# Side-chain recognition between a minibinder and YbeY

The target is endoribonuclease YbeY from Gammaproteobacteria: MNAPLVDRQVAIEAVDLPSQAELEAWVAAVLARHDVDPASELTVRLVDEAESRTLNRDYRGRDRPTNVLSFPFESPPGVELALLGDLVICHPVVVREAREQDKSPAAHYAHMVVHGTLHLLGYDHLEDDEAEAMEALEREILAGLGINDPYRADTRDATGPDTEDKRADA

The starting minibinder has 68 residues: NPPRKSAVVVITRLDAEGRPIYLAELRIEVDGRVFWLAFVRVTAAEAEARARDLAARYGITEVEIIHR

Structure prediction before any mutation:
């Protein structure tokens, strides 16, 4: 009943894209762990490598595609909106990483969306303590969705979304 | 001078390779403090429409659109 308002934008022609229902379920799982409006609004835009590279270069200073970019929104004082921001997810990168990590595209997408939504809620991983706390929460949320621990294979250096798309805000 | 709410939307129309880009940056100024939002849309027209919708939801009547 109280589902998040996910604006699903498809800017790539491909198979194995997450469905509206999947995106809503993954975002809802994140919001349920937080004291926020369960009907919060965000955009999930699914893009090719060229658009991801352009955005990553222009807004993060890295001239390469990345798995997920987060654009958080912080409401000005005196304005109350349940608007979280935008996620831009690069489908080819997600599929490649899923294959490299021997997991389904759906499982890897769930991790990307959970991770990105936590960033929109203000979590960060610039420090080791912050990274450990965020990863622990990600594992808990994903476990509730029936998705295996994405960080269990540390000896293989799983490609995490947070190492390439951190937002440096001032 | 009285405090005011205003919004400036900067729409980046082309990337470095000359392809259309779909990101807009909304700057909201309240009492001299600036708040930034970047948001992703399919076209420049959709970016402008989203920015005007957000401005209206914030009670902002002064919206300037800048194409970059």
């Amino acid at each position: 009943m109280n589902a998040p308002l996910v604006d699903r934008q498809v800017a790539i022609e491909a198979v194995d894209l997450p469905s509206q229902a999947e995106l809503e379920a993954w975002v809802a799982a994140v919001l349920a762990r937080h004291d926020v409006d369960p009907a919060s609004e965000l955009t999930v835009r699914l893009v090719d490598e060229a658009e991801s590279r352009t955005l990553n270069r222009d807004y993060r200073g890295r001239d390469r595609p990345t798995n997920v970019l987060s654009f958080p929104f912080e409401s000005p004082p005196g304005v109350e909106l349940a608007l979280l921001g935008d996620l831009v997810i690069c489908h080819p990168v997600v599929v490649r990483e899923a294959r490299e990590q021997d997991k389904s595209p759906a499982a890897h997408y769930a991790h990307m969306v959970v991770h990105g939504t936590l960033h929109l809620l203000g979590y960060d991983h610039l420090e080791d303590d912050e990274a450990e706390a965020m990863e622990a929460l990600e594992r808990e949320i994903l476990a509730g969705l029936g998705i295996n621990d994405p960080y269990r294979a540390d000896t293989r250096d799983a490609t995490g979304p947070d190492t390439e798309d951190k937002r440096a805000d001032a | 001078n009285p405090p005011r709410k205003s919004a400036v939307v900067v729409i980046t129309r082309l990337d470095a390779e000359g392809r259309p880009i779909y990101l807009a940056e909304l700057r909201i100024e309240v009492d001299g403090r600036v708040f930034w939002l970047a948001f992703v849309r399919v076209t420049a027209a959709e970016a402008e429409a989203r920015a005007r919708d957000l401005a209206a939801r914030y009670g902002i009547t002064e919206v300037e659109i800048i194409h970059r």

The site on YbeY has three parts. Its strands present the polar Gln9, Glu41, Thr43, Arg45 and Asp86. A largely hydrophobic stretch runs from Phe71 through a loop bearing Phe73, Pro76, Val79, Leu81 and Leu83. A helix supplies Ala50, Thr54, Leu55 and Tyr59.

All structures and binding changes described here are computational predictions, not experimental observations. Each variant is made from and compared with the reference, the best design up to that point. Substituted residues belong to the binder, and their contact partners to the target.

## The binder's sheet and helix

Ile21→Thr/Ala38→Tyr/Val40→Met alters the binder's sheet. Ile21 rests on Thr54, Ala38 grazes Phe71 and Asp86, and Val40 lies against Arg45 while its backbone hydrogen-bonds to Asp86. The variant ranks lower. The model cannot place it reliably, so crowding by the larger side chains is only a possibility.

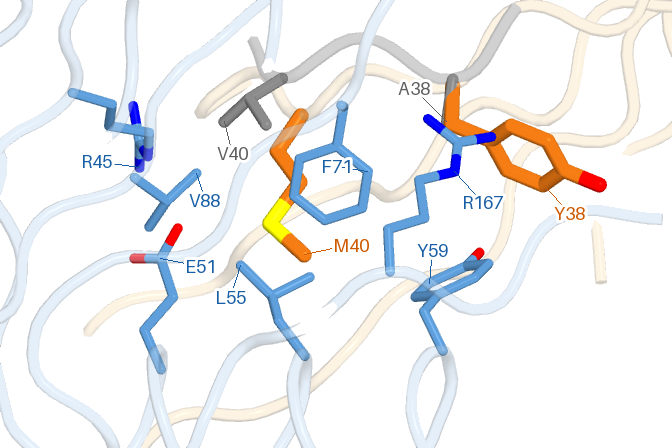
Val40→Met and Ala38→Tyr, overlaid on the reference pose near target Arg45, Leu55, Tyr59 and Phe71, with old side chains gray, new ones orange and target residues blue. Throughout, dashed lines are the polar contacts of just the one model drawn; only those that persist from model to model count as bonds in the text.

Val30→Lys/Phe35→Tyr replaces two residues that contact Pro76, with Phe35 also reaching Pro77. Predicted affinity is about the same. Lys30 only brushes the loop, while Tyr35 keeps both proline contacts, suggesting that either aromatic ring can serve here.

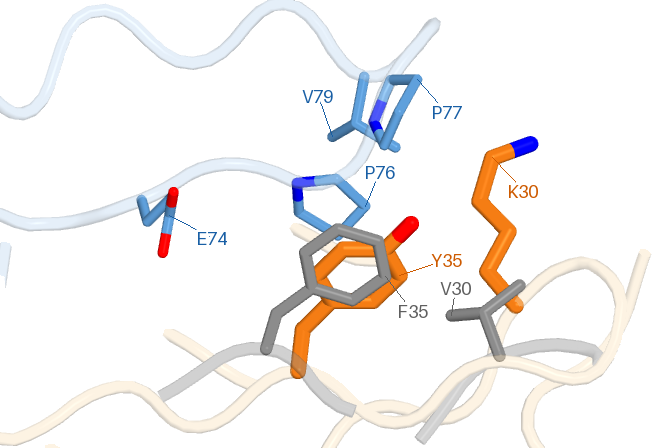
Val30→Lys and Phe35→Tyr beside target Pro76, Pro77 and Val79.

Tyr58→Phe removes the hydroxyl from a helix residue that hydrogen-bonds to Ser75 and nestles among Phe73, Pro76, Val79 and Leu81. The ranking hardly moves, and the starting design remains the reference. The modelled pose is too uncertain to explain why.

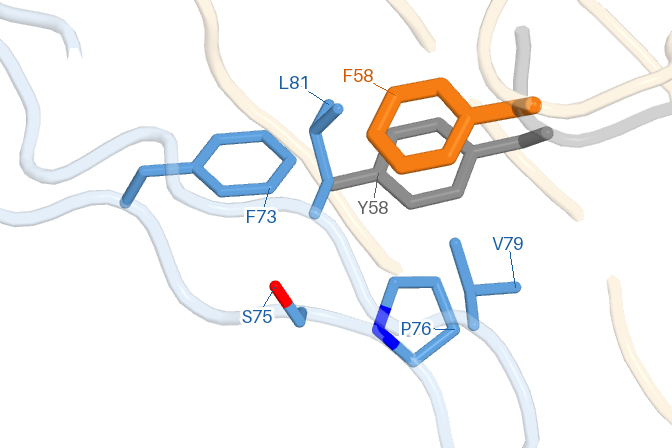
Tyr58→Phe among target Phe73, Ser75, Pro76, Val79 and Leu81.

In Trp36→Thr/Leu37→Ala/Val42→Asp, the original tryptophan has no stable partner, the leucine meets Phe73, and the valine skims Gln9 and Arg45. The result is a large predicted gain, and this variant becomes the reference. Asp42 forms a salt bridge with Arg45, Ala37 still meets Phe73, and Thr36 lightly touches Pro72 and Glu74. Binder Phe35 also gains Ser75. Smaller side chains may let the strand settle against the target loop, but no single substitution can take the credit.

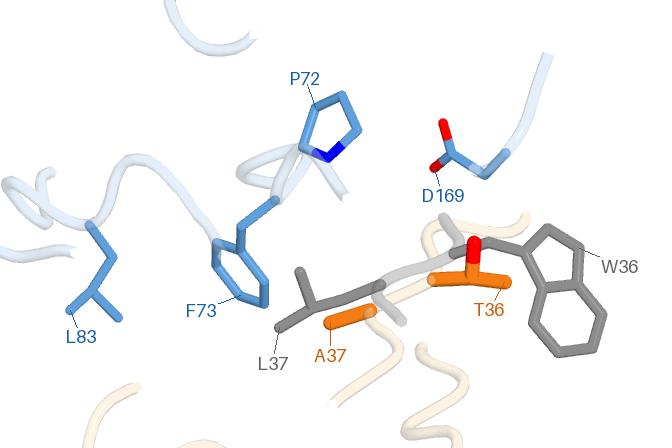
Trp36→Thr and Leu37→Ala near target Pro72, Phe73 and Leu83.

## The target's polar strands and neighboring helix

Phe39→Asn/Arg41→Trp/Tyr58→Met spans polar and nonpolar surfaces. Phe39 grazes Asp86, and Tyr58 sits against the hydrophobic loop. Arg41 lies on Gln9, hydrogen-bonds to Thr43 and pairs with Asp86. Predicted affinity falls sharply. Asn39 still grazes Asp86, but Trp41 keeps only Gln9, and Met58 loses Ser75 and Pro76. The lost polar bonds of Arg41 are a plausible cause, since tryptophan offers aspartate no countercharge.

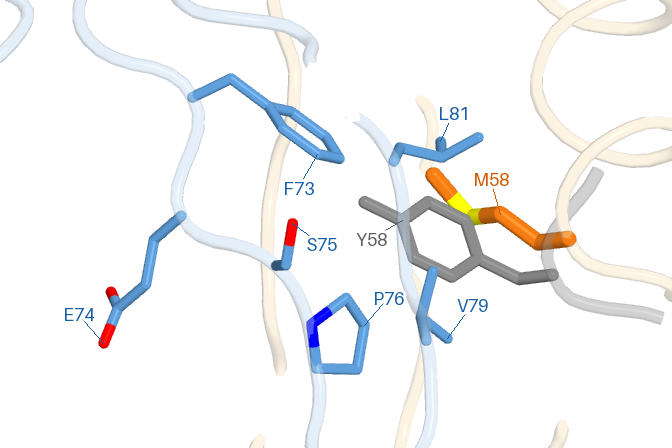
Tyr58→Met beside target Phe73, Ser75, Pro76, Val79 and Leu81.

Asp15→Ile/Val40→Trp replaces an aspartate touching Ala50, near the like-charged Asp48, and a valine set against Arg45 and Leu55. This variant ranks far lower. Ile15 merely brushes Thr54, while Trp40 reaches Leu55, Phe71 and Val88. Binder Arg19 and Ile21 change partners, and binder Glu25 and Arg41 lose hydrogen bonds to Tyr59 and Thr43, respectively. The bulky indole probably makes its contacts at its neighbors' expense.

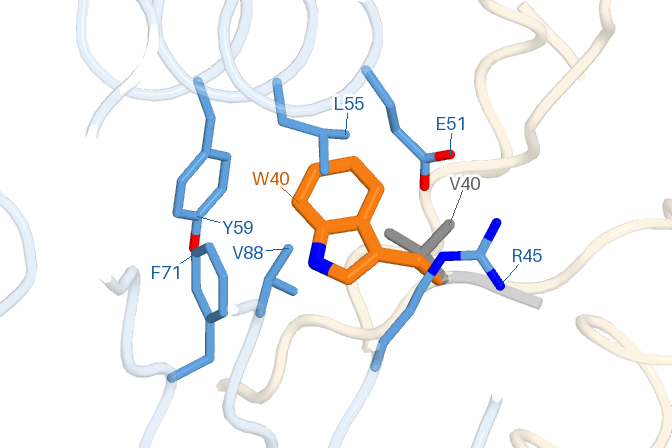
Val40→Trp amid target Arg45, Leu55, Phe71 and Val88.

Leu23→Glu/Arg57→Lys changes a leucine lying on Tyr59 and an arginine that pairs with Glu41 and touches Leu81. By the model, the variant is much less likely to bind. Lys57 keeps the salt bridge but loses Leu81. Glu23 contacts and hydrogen-bonds to Tyr59, while binder Glu25 loses its own bond to that residue. The cost of partly burying a carboxylate near another may contribute, as may lysine's shorter reach.

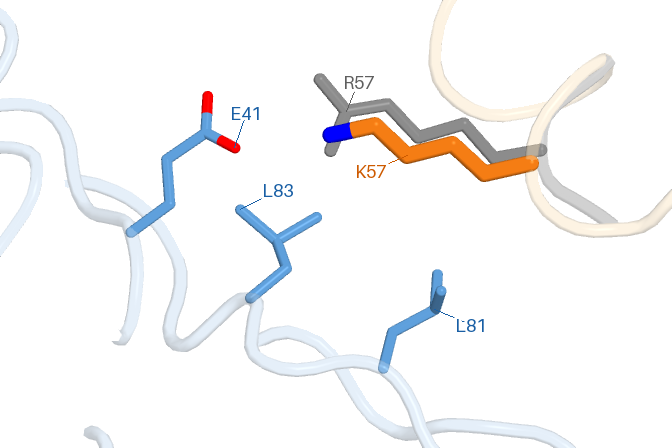
Arg57→Lys near target Glu41, Leu81 and Leu83.

## The loop around target Phe73

Tyr58→Phe is now made in the reference carrying Thr36, Ala37 and Asp42, where the tyrosine still bonds to Ser75 and contacts Phe73, Pro76, Val79 and Leu81. Predicted affinity rises greatly, and Phe58 is carried forward. Its ring contacts Phe73 and Leu81, while binder Phe35 trades Glu74 and Pro77 for Phe73, Val79 and Leu81. Removing the hydroxyl may allow better nonpolar packing. The same substitution was neutral earlier, so its effect appears to depend on the surrounding residues.

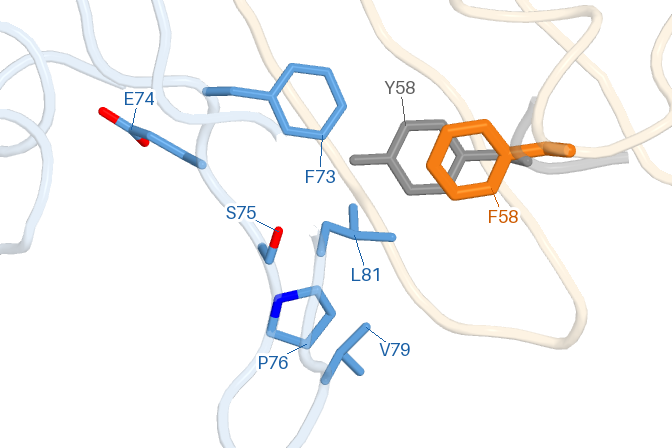
Tyr58→Phe against target Phe73, Ser75, Pro76 and Leu81.

Glu17→Leu/Phe58→Arg replaces that ring, along with a glutamate touching Ala50 near Asp48. The pair is expected to hurt. Leu17 retains Ala50, but Arg58 only skims Phe73, Ser75 and Val79, and binder Phe35 loses Leu81. A charged group probably suits this oily patch poorly.

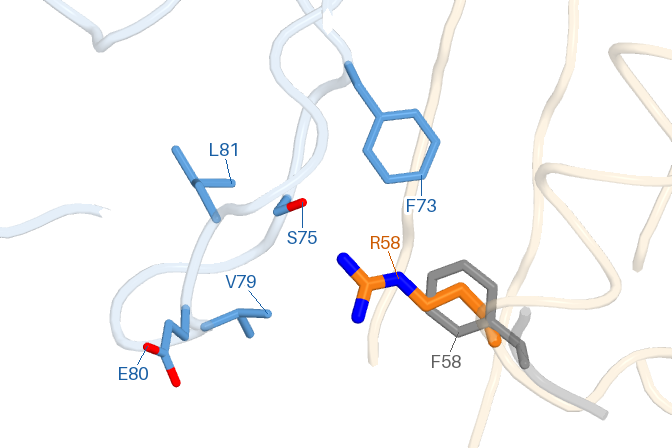
Phe58→Arg near target Phe73, Ser75, Val79 and Leu81.

Glu17→Asp/Phe58→Val shortens the same two residues, which contact Ala50 and the Phe73 and Leu81 pair, respectively. The variant ranks about level with the reference. Asp17 keeps Ala50, Val58 meets Pro76 and Val79, and binder Phe35 gives up Phe73, Val79 and Leu81. Position 58 thus seems not to require a ring, and those Phe35 contacts cannot by themselves explain the earlier gain.

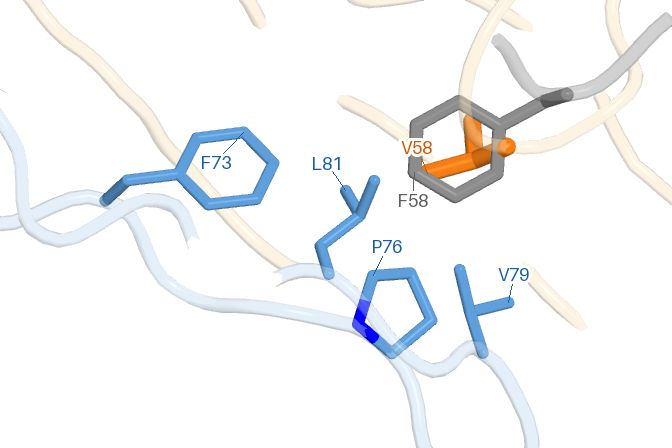
Phe58→Val among target Phe73, Pro76, Val79 and Leu81.

## Along the binder's third strand

Phe35→Met/Thr36→Gln/Arg41→Trp alters three kinds of contact. Phe35 spreads across the hydrophobic loop, Thr36 makes a backbone-to-backbone hydrogen bond with Glu74, and Arg41 engages Gln9 and Asp86. A large predicted loss follows. Gln36 preserves the backbone bond, but Met35 misses Val79 and Leu81, and Trp41 again forfeits the Asp86 salt bridge. That repeated loss points toward Arg41 without isolating it.

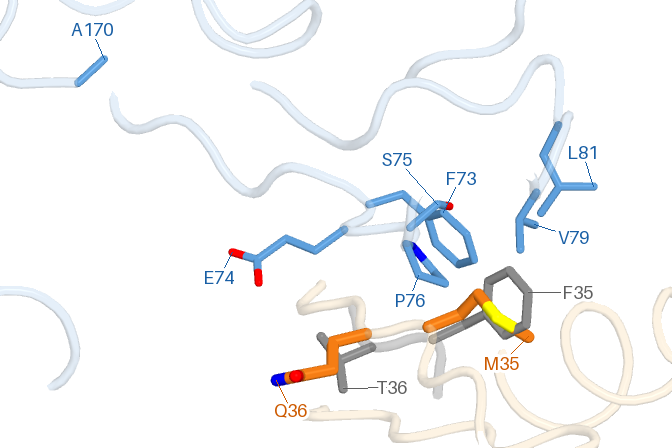
Phe35→Met and Thr36→Gln along target Phe73, Glu74, Pro76, Val79 and Leu81.

In Ala38→Phe/Arg57→Asn, the alanine initially just reaches Phe71, while the arginine pairs with Glu41 and rests on Leu83. There is no clear predicted change. Phe38 lies against Tyr59 and Phe71, whereas Asn57 loses the salt bridge, and binder Asp53 sits near the like-charged Glu41. Added aromatic packing may offset poorer electrostatics, or both effects may be small.

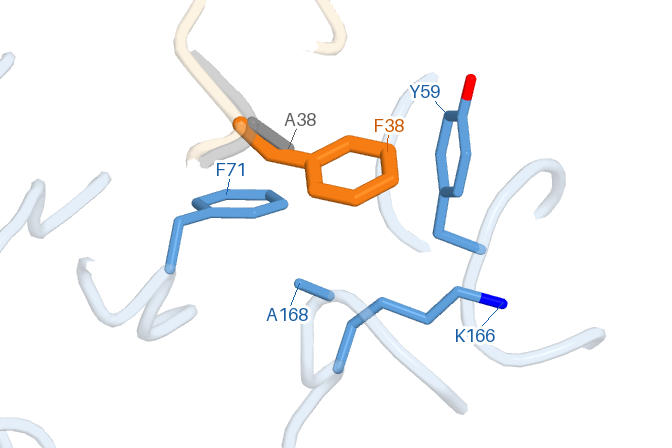
Ala38→Phe beside target Tyr59 and Phe71.

Phe35→Tyr/Arg41→Met/Asp42→Ala modifies the ring covering the loop and the residues paired with Asp86 and Arg45. The variant ranks far below the reference. Both salt bridges vanish, the binder shifts, and its Thr36 loses the backbone bond to Glu74. Tyr35 touches only Pro76 and Pro77. Since tyrosine was tolerated in the starting design, the lost charge pairs are the likelier cause.

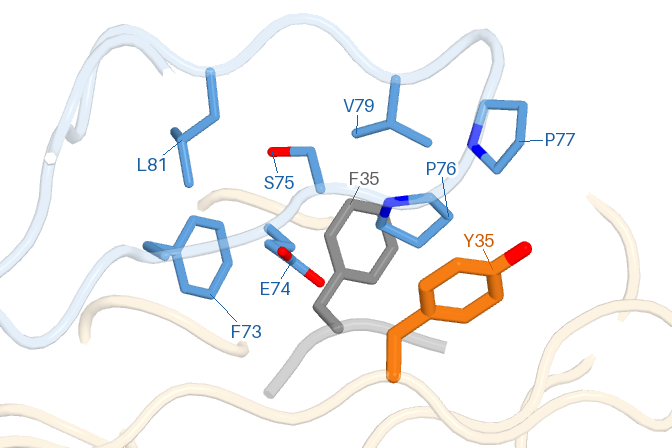
Phe35→Tyr near target Phe73, Glu74, Pro76 and Pro77.

Thr36→Gly/Ala37→Lys changes the residues that bond to the Glu74 backbone and rest on Phe73. Together they are expected to hurt greatly. Gly36 loses the bond, Lys37 stays against Phe73, and binder Phe35 loses Leu81. Glycine may loosen the strand, while lysine brings bulk and charge to an aromatic surface.

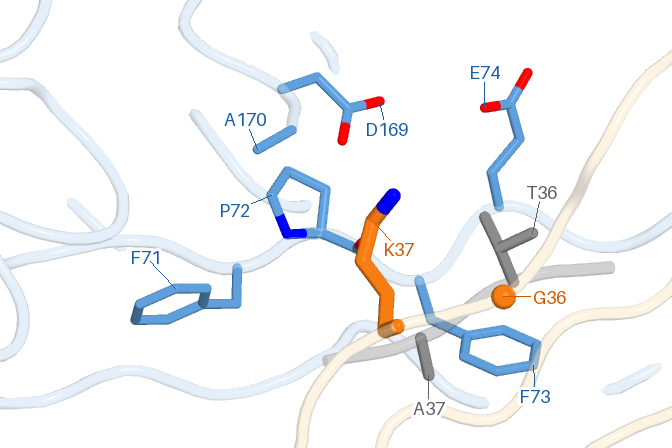
Thr36→Gly and Ala37→Lys facing target Phe71, Pro72, Phe73 and Glu74.

Thr12→Lys/Glu25→Phe/Thr36→Trp involves a threonine with no lasting partner, a glutamate hydrogen-bonded to Tyr59, and the threonine paired with the Glu74 backbone. Predicted affinity falls steeply. Trp36 keeps the backbone bond, while neither Lys12 nor Phe25 holds a target contact. Losing the Tyr59 bond may matter. Bulk at position 36 may too, although the contacts do not show how.

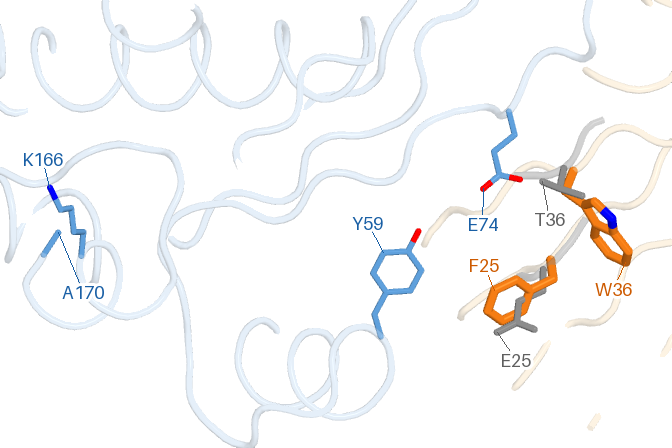
Glu25→Phe and Thr36→Trp with target Tyr59 and Glu74.

Phe35→Arg/Asp42→Arg puts positive charges in place of the ring on the loop and the aspartate paired with Arg45. By the model, binding is about as likely as before. Arg35 retains Phe73, Ser75 and Pro76, perhaps through its aliphatic stem, while Arg42 only grazes Arg45. The contacts do not explain why charge reversal is tolerated, but this salt bridge appears dispensable.

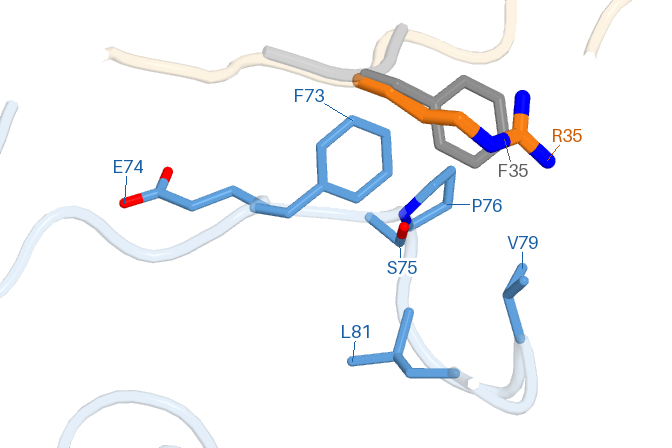
Phe35→Arg against target Phe73, Ser75, Pro76, Val79 and Leu81.

## The surface around target Leu55

Arg19→Tyr/Val40→Ala replaces an arginine salt-bridged to Asp48 and the valine contacting Arg45 and Leu55. The variant ranks higher and becomes the reference. Tyr19 hydrogen-bonds to Asp48, Ala40 keeps Leu55, and binder Leu14 gains target Asp58. A small residue at position 40 may ease the sheet's approach, consistent with the losses in variants carrying methionine or tryptophan there, though Tyr19 could also be responsible.

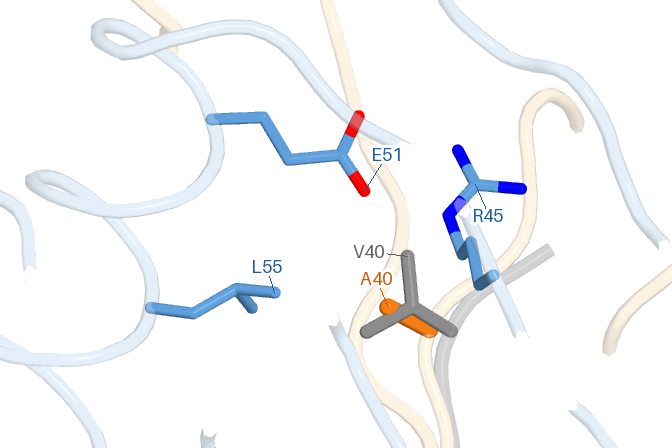
Val40→Ala near target Arg45, Glu51 and Leu55.

In Glu17→Ala/Leu23→Phe/Phe39→Met, the glutamate starts on Ala50 and the phenylalanine grazes Asp86. The leucine lightly touches Leu55, Asp58, Tyr59 and Phe71. The predicted loss is large. Ala17 and Met39 only brush the same partners, while Phe23 presses on Leu55, Tyr59 and Phe71. Binder Leu14, Tyr19 and Ile21 lose Asp58, Asp48 and Thr54, respectively, suggesting that the new ring props the sheet away from the target helix.

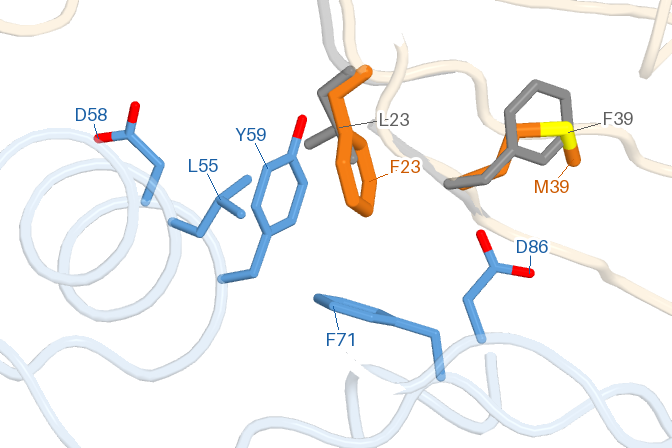
Leu23→Phe and Phe39→Met with target Leu55, Asp58, Tyr59, Phe71 and Asp86.

## The whole interface

The best design overall ranks far above the start and carries Arg19→Tyr/Trp36→Thr/Leu37→Ala/Val40→Ala/Val42→Asp/Tyr58→Phe.

Its sequence is: NPPRKSAVVVITRLDAEGYPIYLAELRIEVDGRVFTAAFARDTAAEAEARARDLAARFGITEVEIIHR

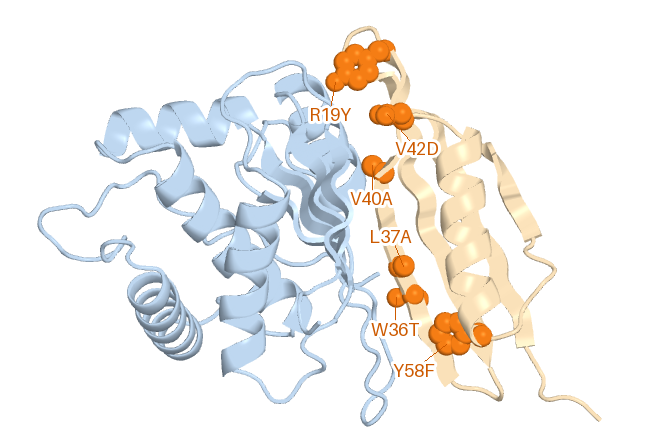
The final complex, with the target pale blue, the binder pale orange and side chains that differ from the start as orange spheres.

The predictions favor a binder strand with compact side chains where it approaches YbeY: threonine at 36, pairing with the Glu74 backbone, and alanine at 37 and 40, against Phe73 and Leu55. They also favor arginine at 41 opposite Asp86. Every variant replacing it ranks far lower, although each carries other substitutions. The salt bridges from binder positions 42 and 57 appear more negotiable.

At the target's hydrophobic loop, the model favors phenylalanine at 35 and 58, with arginine at 35 or valine at 58 tolerated in the combinations tried. Around the target helix, it favors keeping the contacts of binder Leu14, Tyr19 and Ile21, with leucine at 23 and glutamate at 25.

The features to avoid, all inferred from combined substitutions, are bulk at 40, glycine or tryptophan at 36, positive charge at 37 or 58, and a carboxylate or ring at 23. Extra contacts from one large side chain are not expected to help when they cost its neighbors theirs.